# Reading an antibody interface, swap by swap, against a STAS domain

The target is a STAS domain-containing protein from Ferrovum.

Target sequence: MMRQEGNRILLDGPIVMDTVPTLLNQVALARLGPEVEVDFSAATDLDSAALALMLQWQRESLQTHQKLRFTGVPANLNVLISLYGLSVFLNPSPDLNV

Starting antibody Fv, numbered sequentially along each chain: VH: QVQLVQSGAEVKKPGSSVKVSCKASGGIISKLLISWVRQAPGQGLEWMGWIIPLIDYTNYAQKFQGRVIITADESSNTAYMELNSLKSEDTAVYYCAKQSKLPDYDNPGEVVVPFAIWGQGTMVTVSS VL: DIVLTQTPLSLPVSLGDQASISCRSSQSFVDSDGYTYPHWYLQKPGQSPKLLIYKVSNRYSGVPDRFSGSGSGTDFTLKISRVEAEDLGVYFCSQTGPLYTYTFGAGTKLELK

Predicted starting complex, target first:
């Protein structure tokens, strides 16, 4: 489901409606350092609920003054991010221009 | 082009609730990000919150947290804003607005504009 | 929270005048993840607001070139080179705040002398 490796959260397995609430309860972002990576590269299945996960964790990270990066994000999730115009809030790297 | 058509004016008593509708045409509500903004008579604009209907994710302005409920119904292609425990200071025109992606003429790419298309507004009057 | 201050609150003009409206943010919302940009709206009497200029200087479709926007940091300006009767109304600036929130200025009423 997920592993924590230092300041990195590796998501493995499904990131869907049925699993997102459990992931939100398992992770304490505040216990990680000032920069956190959330890695989707091992995720096996995603639906639109993955977007809600990203929004919720980004919201929490702003309240705790942490910088959150999402990596390994699959193309279908990037399409949803683009559809709602959320790239500025979820993937703000200045070195990756679109 | 997406258009937003809102429900008609309402007169309410203090302590009651109001639910304003915002029907999309020319687009599918689940593909939109819909905000609600109000304007008291002779006053400025005040953002209340938004919804992403596809994932039923809402974000509310702190001032309205606990009193506002924003929802959407895909089958009717309509978003709703419900405001509870009404007071006289809630007398206002309530607008829905949609986000759009627009060209950036100064830089490559697109600009996300949160209030690009507006509904016609719904007057809600709260009086005893 | 971010406060947008518009000046002046009322701007009486004659038709054909130049007009200038200021929007100042109480603090720049700048983080390494996002850069917020002001947008400008015009609300004519009895109408809903309409998008006029987005991201500082981009004119929305159908907006005449007598409208221009400029600025940086916390100070932004909307200019009208020659005011026409159809330009009368209330002008609002807006900015995206933290946690995906939004703020409007109090408005500037452009009206005939």
């Amino acid at each position: 489901m997920m592993r924590q490796e230092g300041n990195r959260i590796l998501l493995d397995g499904p990131i869907v409606m049925d699993t997102v609430p459990t992931l939100l309860n398992q992770v304490a972002l505040a216990r990680l350092g000032p920069e956190v990576e959330v890695d989707f590269s091992a995720a096996t299945d995603l639906d639109s609920a993955a977007l809600a996960l990203m929004l919720q964790w980004q919201r929490e990270s702003l309240q705790t003054h942490q910088k959150l990066r999402f990596t390994g994000v699959p193309a279908n999730l990037n399409v949803l991010i683009s559809l709602y115009g959320l790239s500025v809030f979820l993937n703000p790297s200045p070195d990756l221009n679109v | 082009q997406v258009q937003l058509v809102q429900s008609g004016a309402e007169v309410k008593k203090p302590g009651s609730s109001v639910k304003v509708s915002c029907k999309a045409s020319g687009g599918i509500i689940s593909k939109l990000l819909i905000s609600w903004v109000r304007q008291a008579p002779g006053q400025g604009l005040e953002w209340m919150g938004w919804i992403i209907p596809l994932i039923d994710y809402t974000n509310y302005a702190q001032k309205f947290q606990g009193r506002v409920i924003i929802t959407a119904d895909e089958s009717s292609n309509t978003a709703y804003m419900e405001l509870n425990s009404l007071k006289s200071e809630d007398t206002a025109v309530y607008y829905c607005a949609k986000q759009s992606k627009l060209p950036d003429y100064d830089n490559p790419g697109e600009v996300v504009v949160p209030f690009a298309i507006w509904g016609q507004g719904t007057m809600v009057t709260v009086s005893s | 929270d971010i406060v947008l201050t518009q000046t002046p609150l009322s701007l009486p003009v004659s038709l054909g005048d130049q007009a200038s409206i200021s929007c100042r943010s109480s603090q720049s919302f700048v983080d390494s993840d996002g850069y917020t940009y002001p947008h400008w709206y015009l609300q004519k009497p009895g109408q809903s607001p309409k998008l006029l200029i987005y991201k500082v200087s981009n004119r929305y479709s159908g907006v005449p070139d007598r409208f221009s926007g400029s600025g940086s940091g916390t100070d932004f300006t909307l200019k009208i080179s020659r005011v026409e009767a159809e330009d009368l109304g209330v002008y609002f600036c807006s900015q995206t705040g933290p946690l995906y929130t939004y703020t409007f200025g109090a408005g500037t009423k452009l009206e005939l002398k």

All structures and binding effects described here are predicted by computation, and none is measured.

## Trial 1: heavy-chain I52E and light-chain Y35T

What happens when CDR-H2 takes an acid and CDR-L1 gives up a ring?

Result: Predicted binding is much weaker. Heavy-chain Ile52 rests against target Tyr84, while light-chain Tyr35 only grazes target Val88. The variant cannot be placed reliably, so its contacts are unknown. Burying a charge beside the Tyr84 ring is a plausible cost, though either swap could contribute.

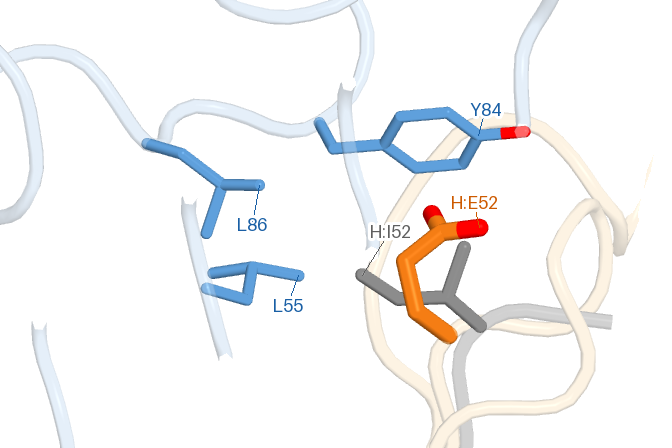
Heavy-chain I52E, laid onto the earlier pose near target Leu55, Tyr84 and Leu86, with the old side chain gray, the new one orange and target residues blue. Throughout, dashed lines are the polar contacts of just the one model drawn; some don't hold up in repeat predictions, and the text doesn't count them.

## Trial 2: heavy-chain I52L and light-chain G97D

Suppose heavy-chain position 52 takes leucine instead, and CDR-L3 gains an aspartate?

Result: Predicted binding is about the same, and the baseline stays. Heavy-chain Leu52 keeps target Tyr84 and also reaches Leu86. Light-chain Asp97 just brushes target Phe89, where glycine made no steady contact. One branched hydrophobic side chain seems able to stand in for another beside Tyr84.

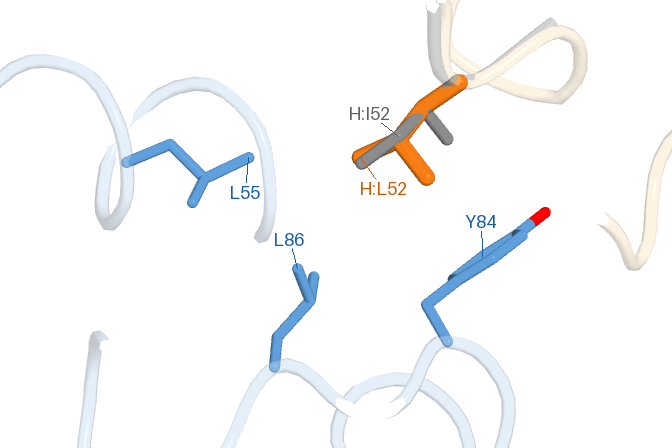
Heavy-chain I52L with target Leu55, Tyr84 and Leu86.

## Trial 3: heavy-chain L54I and K101R

How do two conservative swaps, in CDR-H2 and CDR-H3, fare together?

Result: The variant is expected to be a weaker binder. Heavy-chain Leu54 touches target Ser48 and Tyr84, but isoleucine keeps only Tyr84. Heavy-chain Lys101 hydrogen-bonds to both the backbone and side chain of target Ser82, whereas arginine merely skims Ser82 and Leu83. Heavy-chain Ser30 also loses its backbone hydrogen bond to Tyr84. Similar chemistry apparently does not guarantee a similar fit.

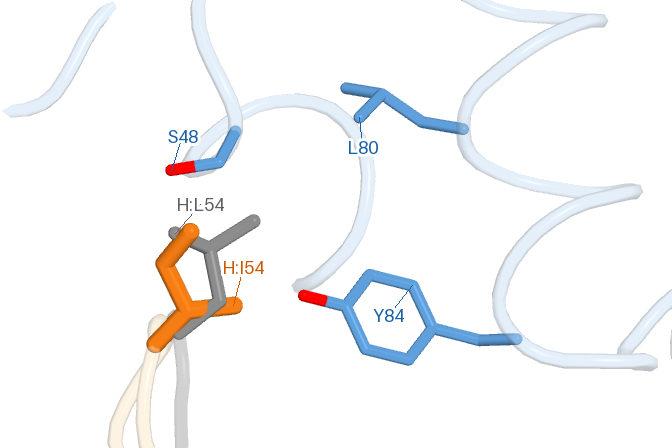
Heavy-chain L54I with target Ser48, Leu80 and Tyr84.

## Trial 4: heavy-chain Y57Q and T58W

What if CDR-H2 loses a ring at one position and gains one next door?

Result: Predicted binding weakens. Heavy-chain Gln57 lies on target Ala52 and Leu55, as tyrosine does, but hydrogen-bonds to Arg59 instead of Gln56. Heavy-chain Trp58 adds a backbone bond to target Arg59. Meanwhile, heavy-chain Leu54 leaves target Ser48, Ile55 leaves target Ala52, and the Ser30 bond to target Tyr84 disappears. The new bonds probably fail to repay these losses.

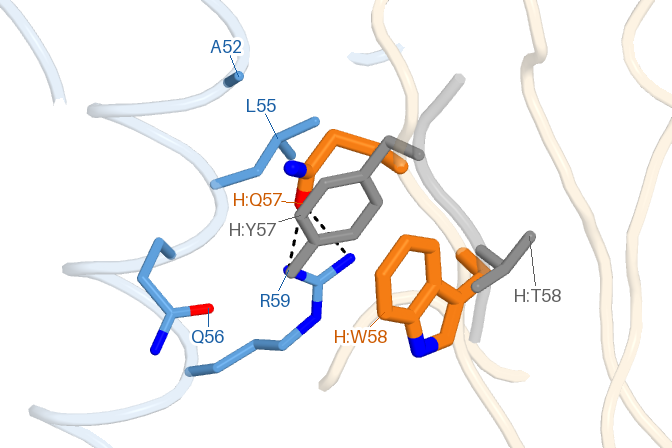
Heavy-chain Y57Q and T58W with target Ala52, Leu55, Gln56 and Arg59.

## Trial 5: heavy-chain I55V and Y57F

What follows from trimming a carbon and a hydroxyl from CDR-H2?

Result: Predicted binding is stronger, and this variant becomes the baseline. Heavy-chain Val55 keeps target Ser48 and Ala52 but no longer reaches Leu51. Heavy-chain Phe57 gives up the hydrogen bond to target Gln56 and lies along Leu55, Gln56 and Arg59. Light-chain Tyr100 picks up target Leu86. A nonpolar ring may suit this helix face better, although the two swaps are not separated here.

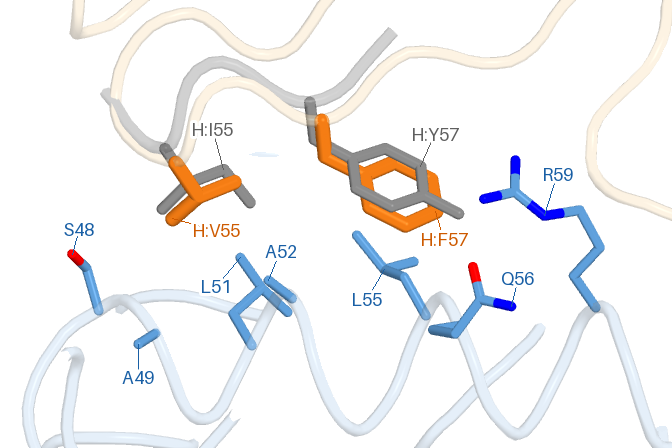
Heavy-chain Y57F and I55V with target Ser48, Leu51, Ala52, Leu55, Gln56 and Arg59.

## Trial 6: heavy-chain V55S and N59L

How does CDR-H2 respond when one position turns polar and another hydrophobic?

Result: A much weaker binder is expected, with a different pose. Heavy-chain residue 55 leaves target Ser48 and Ala52 for Tyr84 and Leu86, hydrogen-bonding to the Tyr84 backbone. Heavy-chain Leu59 meets target Leu62 and Phe89, whereas asparagine only grazes target Arg59. These new contacts belong to a rearranged complex, perhaps because serine holds the original helix site poorly.

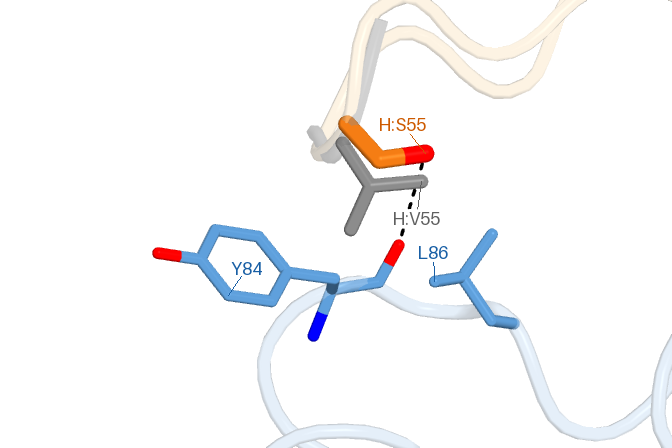
Heavy-chain V55S with target Tyr84 and Leu86, the old binder laid onto the new pose.

## Trial 7: heavy-chain L33Y and light-chain Y100S

What happens when tyrosine enters CDR-H1 and leaves CDR-L3?

Result: Predicted binding becomes far weaker. In the baseline, light-chain Tyr100 covers target Leu86 and Phe89 and hydrogen-bonds to the Gly85 backbone, while heavy-chain Leu33 lightly touches target Tyr84. No trustworthy pose emerges for the variant. Serine could leave the hydrophobic patch uncovered, and the new ring could crowd Tyr84.

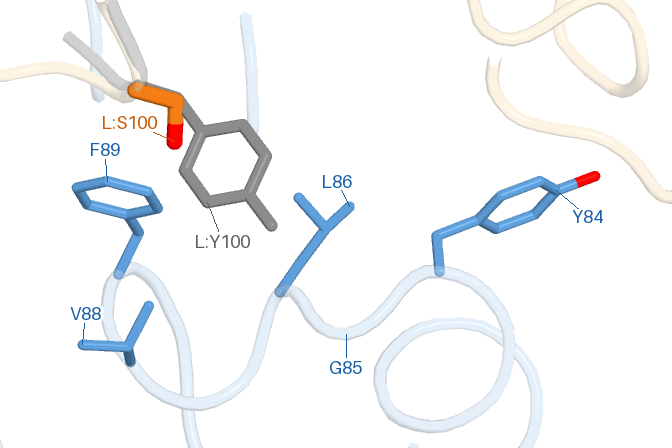
Light-chain Y100S, laid onto the earlier pose near target Gly85, Leu86 and Phe89.

## Trial 8: light-chain D31N and S32G

Does removing a charge and a small side chain from CDR-L1 matter?

Result: Predicted binding is essentially unchanged, so the baseline stands. Light-chain Asp31 leans on target Val88 and Ser32 grazes it, but neither replacement makes a steady contact. Light-chain Leu99 also lets go of target Arg59. The contact with Val88 appears to contribute little.

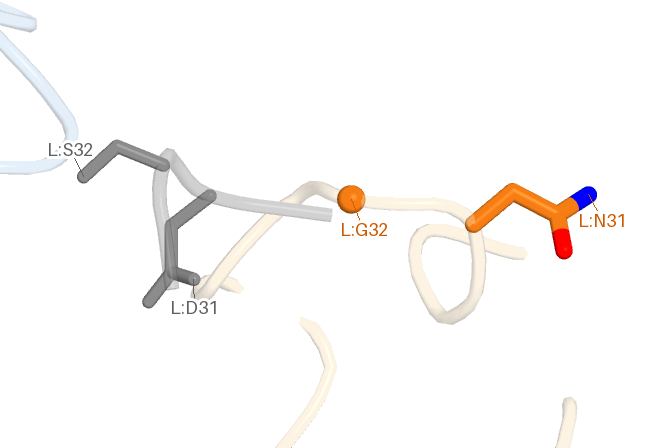
Light-chain S32G and D31N, with the old binder laid onto the new pose and no target residue close enough to draw.

## Trial 9: heavy-chain F57L and K101Q

What if CDR-H2 trades its ring for leucine while CDR-H3 loses a positive charge?

Result: The variant is expected to be a far weaker binder. The swaps remove the heavy-chain ring spanning target Leu55, Gln56 and Arg59, along with the lysine that bonds to target Ser82. The resulting pose is too uncertain to interpret. Leucine may cover the helix less well than a flat ring, but its share of the loss is unknown.

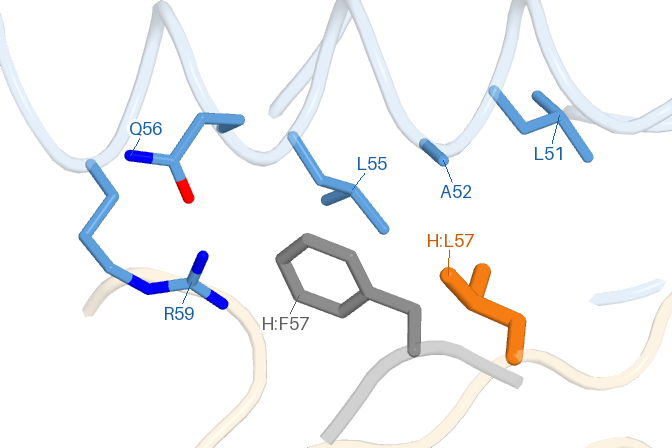
Heavy-chain F57L with target Ala52, Leu55, Gln56 and Arg59.

## Trial 10: heavy-chain T58V and Q99D

How does an acid in CDR-H3 fare alongside a valine in CDR-H2?

Result: Predicted binding is much weaker, and the pose shifts. Heavy-chain Val58 keeps threonine's backbone bond to target Arg59. Heavy-chain Gln99 hydrogen-bonds to the target Tyr84 backbone, but aspartate finds no steady partner. Heavy-chain Ile52 slides from Tyr84 to target Leu86, and heavy-chain Ser30 and Lys101 each lose a hydrogen bond. Aspartate is shorter than glutamine and cannot donate a side-chain hydrogen bond, which may explain the slippage.

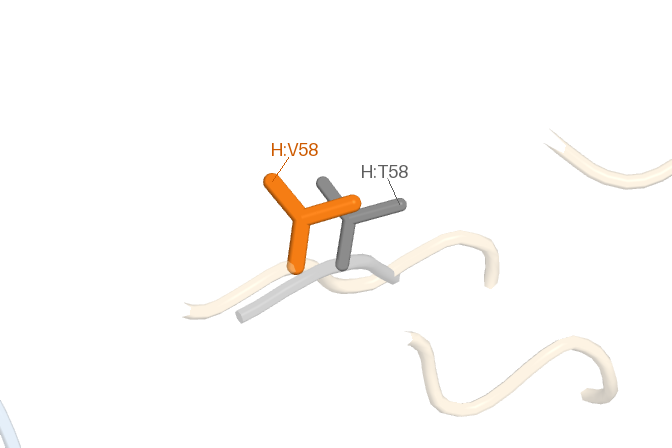
Heavy-chain T58V, with no target residue close enough to draw.

## Trial 11: heavy-chain T58E and Q99K

What about glutamate and lysine at those same two positions?

Result: This variant is expected to be a weaker binder. The backbone bond from heavy-chain position 58 to target Arg59 survives again. Heavy-chain Lys99 rests on target Tyr84 without making glutamine's hydrogen bond. Both replacements at 99 lose that bond, suggesting that the neutral amide matters, though position 58 changes each time too.

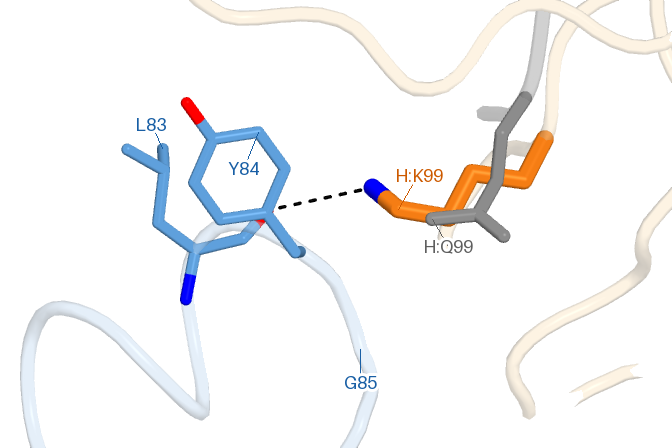
Heavy-chain Q99K with target Leu83, Tyr84 and Gly85.

## Trial 12: heavy-chain L33Q and I52L

What does leucine at 52 do when paired with glutamine in CDR-H1?

Result: Predicted binding is weaker. Heavy-chain Leu52 still packs against target Tyr84, and Gln33 grazes that residue as leucine does. Farther off, heavy-chain Lys101 loses both bonds to target Ser82, and light-chain Leu99 leaves target Arg59. Since I52L appears tolerated in trial 2, suspicion falls on the polar glutamine, but the local contacts do not explain the loss.

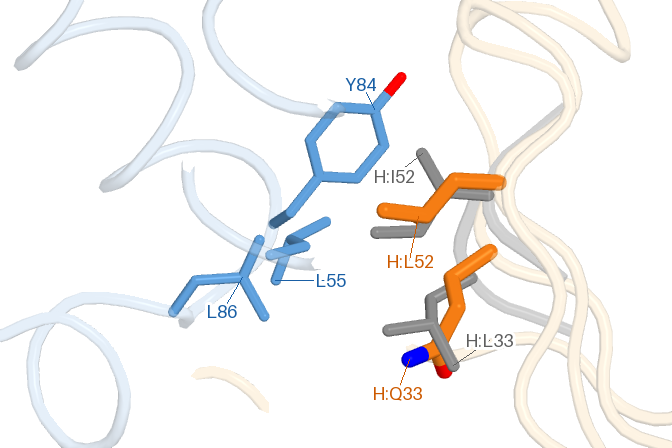
Heavy-chain I52L and L33Q with target Leu55, Tyr84 and Leu86.

## Trial 13: heavy-chain V55I and light-chain Y100L

What happens when isoleucine returns to CDR-H2 and leucine replaces a CDR-L3 tyrosine?

Result: A stronger binder is expected, and both swaps enter the baseline. Heavy-chain Ile55 regains target Leu51 alongside Ser48 and Ala52. Light-chain Leu100 keeps target Leu86 and Phe89 without tyrosine's bond to Gly85. Heavy-chain Lys101 also loses its bonds to target Ser82, so those look dispensable here. Hydrophobic fit probably outweighs the lost hydrogen bonds, though neither swap can take sole credit.

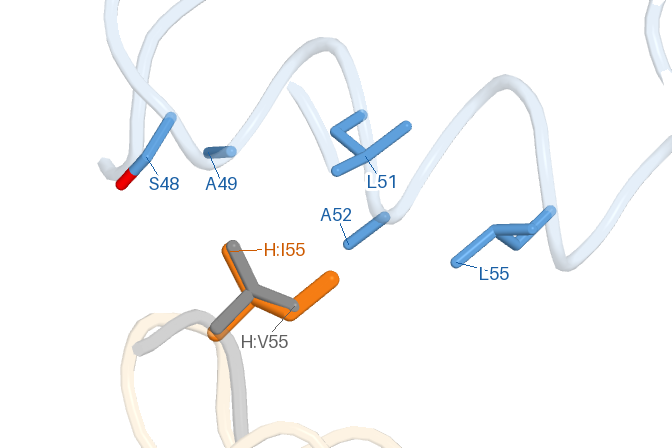
Heavy-chain V55I with target Ser48, Leu51, Ala52 and Leu55.

## Trial 14: heavy-chain L33I and V112A

How do a different branching in CDR-H1 and a smaller side chain in CDR-H3 play out?

Result: Predicted binding holds about level, and neither swap is kept. Heavy-chain Ile33 sits more fully against target Tyr84, and Ala112 touches target Gly85 as valine does. Heavy-chain Lys101 recovers its bond to the target Ser82 backbone, while light-chain Leu99 loses target Gln58. Both positions seem to allow modest nonpolar changes.

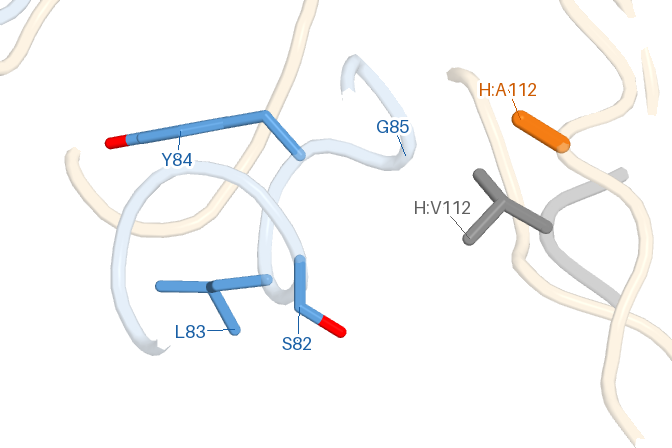
Heavy-chain V112A with target Ser82, Leu83, Tyr84 and Gly85.

## Trial 15: heavy-chain K31R and light-chain L99V

What comes of arginine in CDR-H1 and a shorter side chain in CDR-L3?

Result: Predicted binding turns weaker. Heavy-chain Arg31 skims target Leu83 and Tyr84, just as lysine does. Light-chain Leu99 lies on target Gln58 and Arg59, whereas valine touches Arg59 and Leu62. Leucine's longer reach may fit this helix better, but the contacts alone do not settle the cause.

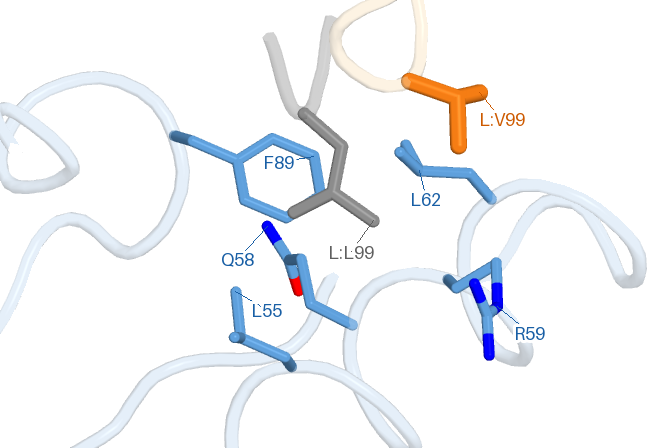
Light-chain L99V with target Leu55, Gln58, Arg59, Leu62 and Phe89.

## Trial 16: heavy-chain I28S

What does a lone swap from isoleucine to serine do in CDR-H1?

Result: Predicted binding is stronger, and the swap joins the baseline. Neither side chain makes steady contact with the target, so the effect seems indirect. Heavy-chain Lys31 now packs against target Leu83 and forms a backbone hydrogen bond to Tyr84, taking over from heavy-chain Ser30. Heavy-chain Leu33 also settles onto Tyr84. Serine may let the loop sit more snugly.

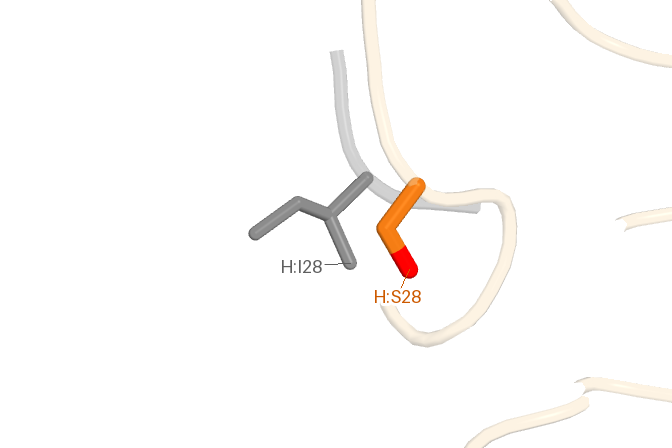
Heavy-chain I28S, with no target residue close enough to draw.

## The final design

The best design is that of trial 16, carrying heavy-chain I28S and Y57F and light-chain Y100L, with heavy-chain position 55 back at isoleucine. Its interface is modelled with confidence, and its predicted binding is much stronger than that of the starting design.

Final sequences: VH: QVQLVQSGAEVKKPGSSVKVSCKASGGSISKLLISWVRQAPGQGLEWMGWIIPLIDFTNYAQKFQGRVIITADESSNTAYMELNSLKSEDTAVYYCAKQSKLPDYDNPGEVVVPFAIWGQGTMVTVSS VL: DIVLTQTPLSLPVSLGDQASISCRSSQSFVDSDGYTYPHWYLQKPGQSPKLLIYKVSNRYSGVPDRFSGSGSGTDFTLKISRVEAEDLGVYFCSQTGPLLTYTFGAGTKLELK

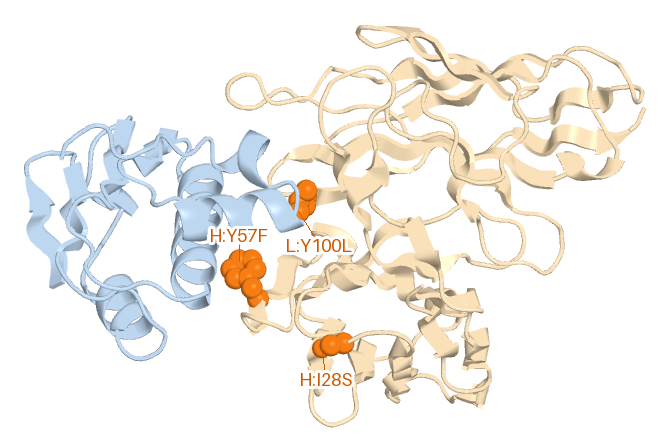
The whole final complex, with the target pale blue, the binder pale orange and side chains that differ from the start shown as orange spheres.

## What this target wants from a binder

Around target Tyr84, the predictions favor branched hydrophobic side chains at heavy-chain 33 and 52, a small nonpolar one at 112, and glutamine at 99 to bond with the target backbone. Serine at heavy-chain 28 appears to help Lys31 and Leu33 engage this region.

Along the target helix from Ser48 to Leu62, they favor leucine at heavy-chain 54, isoleucine at 55, phenylalanine at 57 and leucine at light-chain 99. Heavy-chain 58 bonds to target Arg59 through its backbone. Light-chain 100 calls for a sizeable hydrophobic side chain over target Leu86 and Phe89, with light-chain Thr96 beside it on Phe89.

The predictions disfavor charge at heavy-chain 52 or 99, tyrosine or glutamine at heavy-chain 33, losing the ring at heavy-chain 57, and serine at heavy-chain 55 or light-chain 100. Each warning comes from paired swaps and remains an inference. Overall, they favor close nonpolar packing and a retained bond to the Tyr84 backbone over extra hydrogen bonds elsewhere.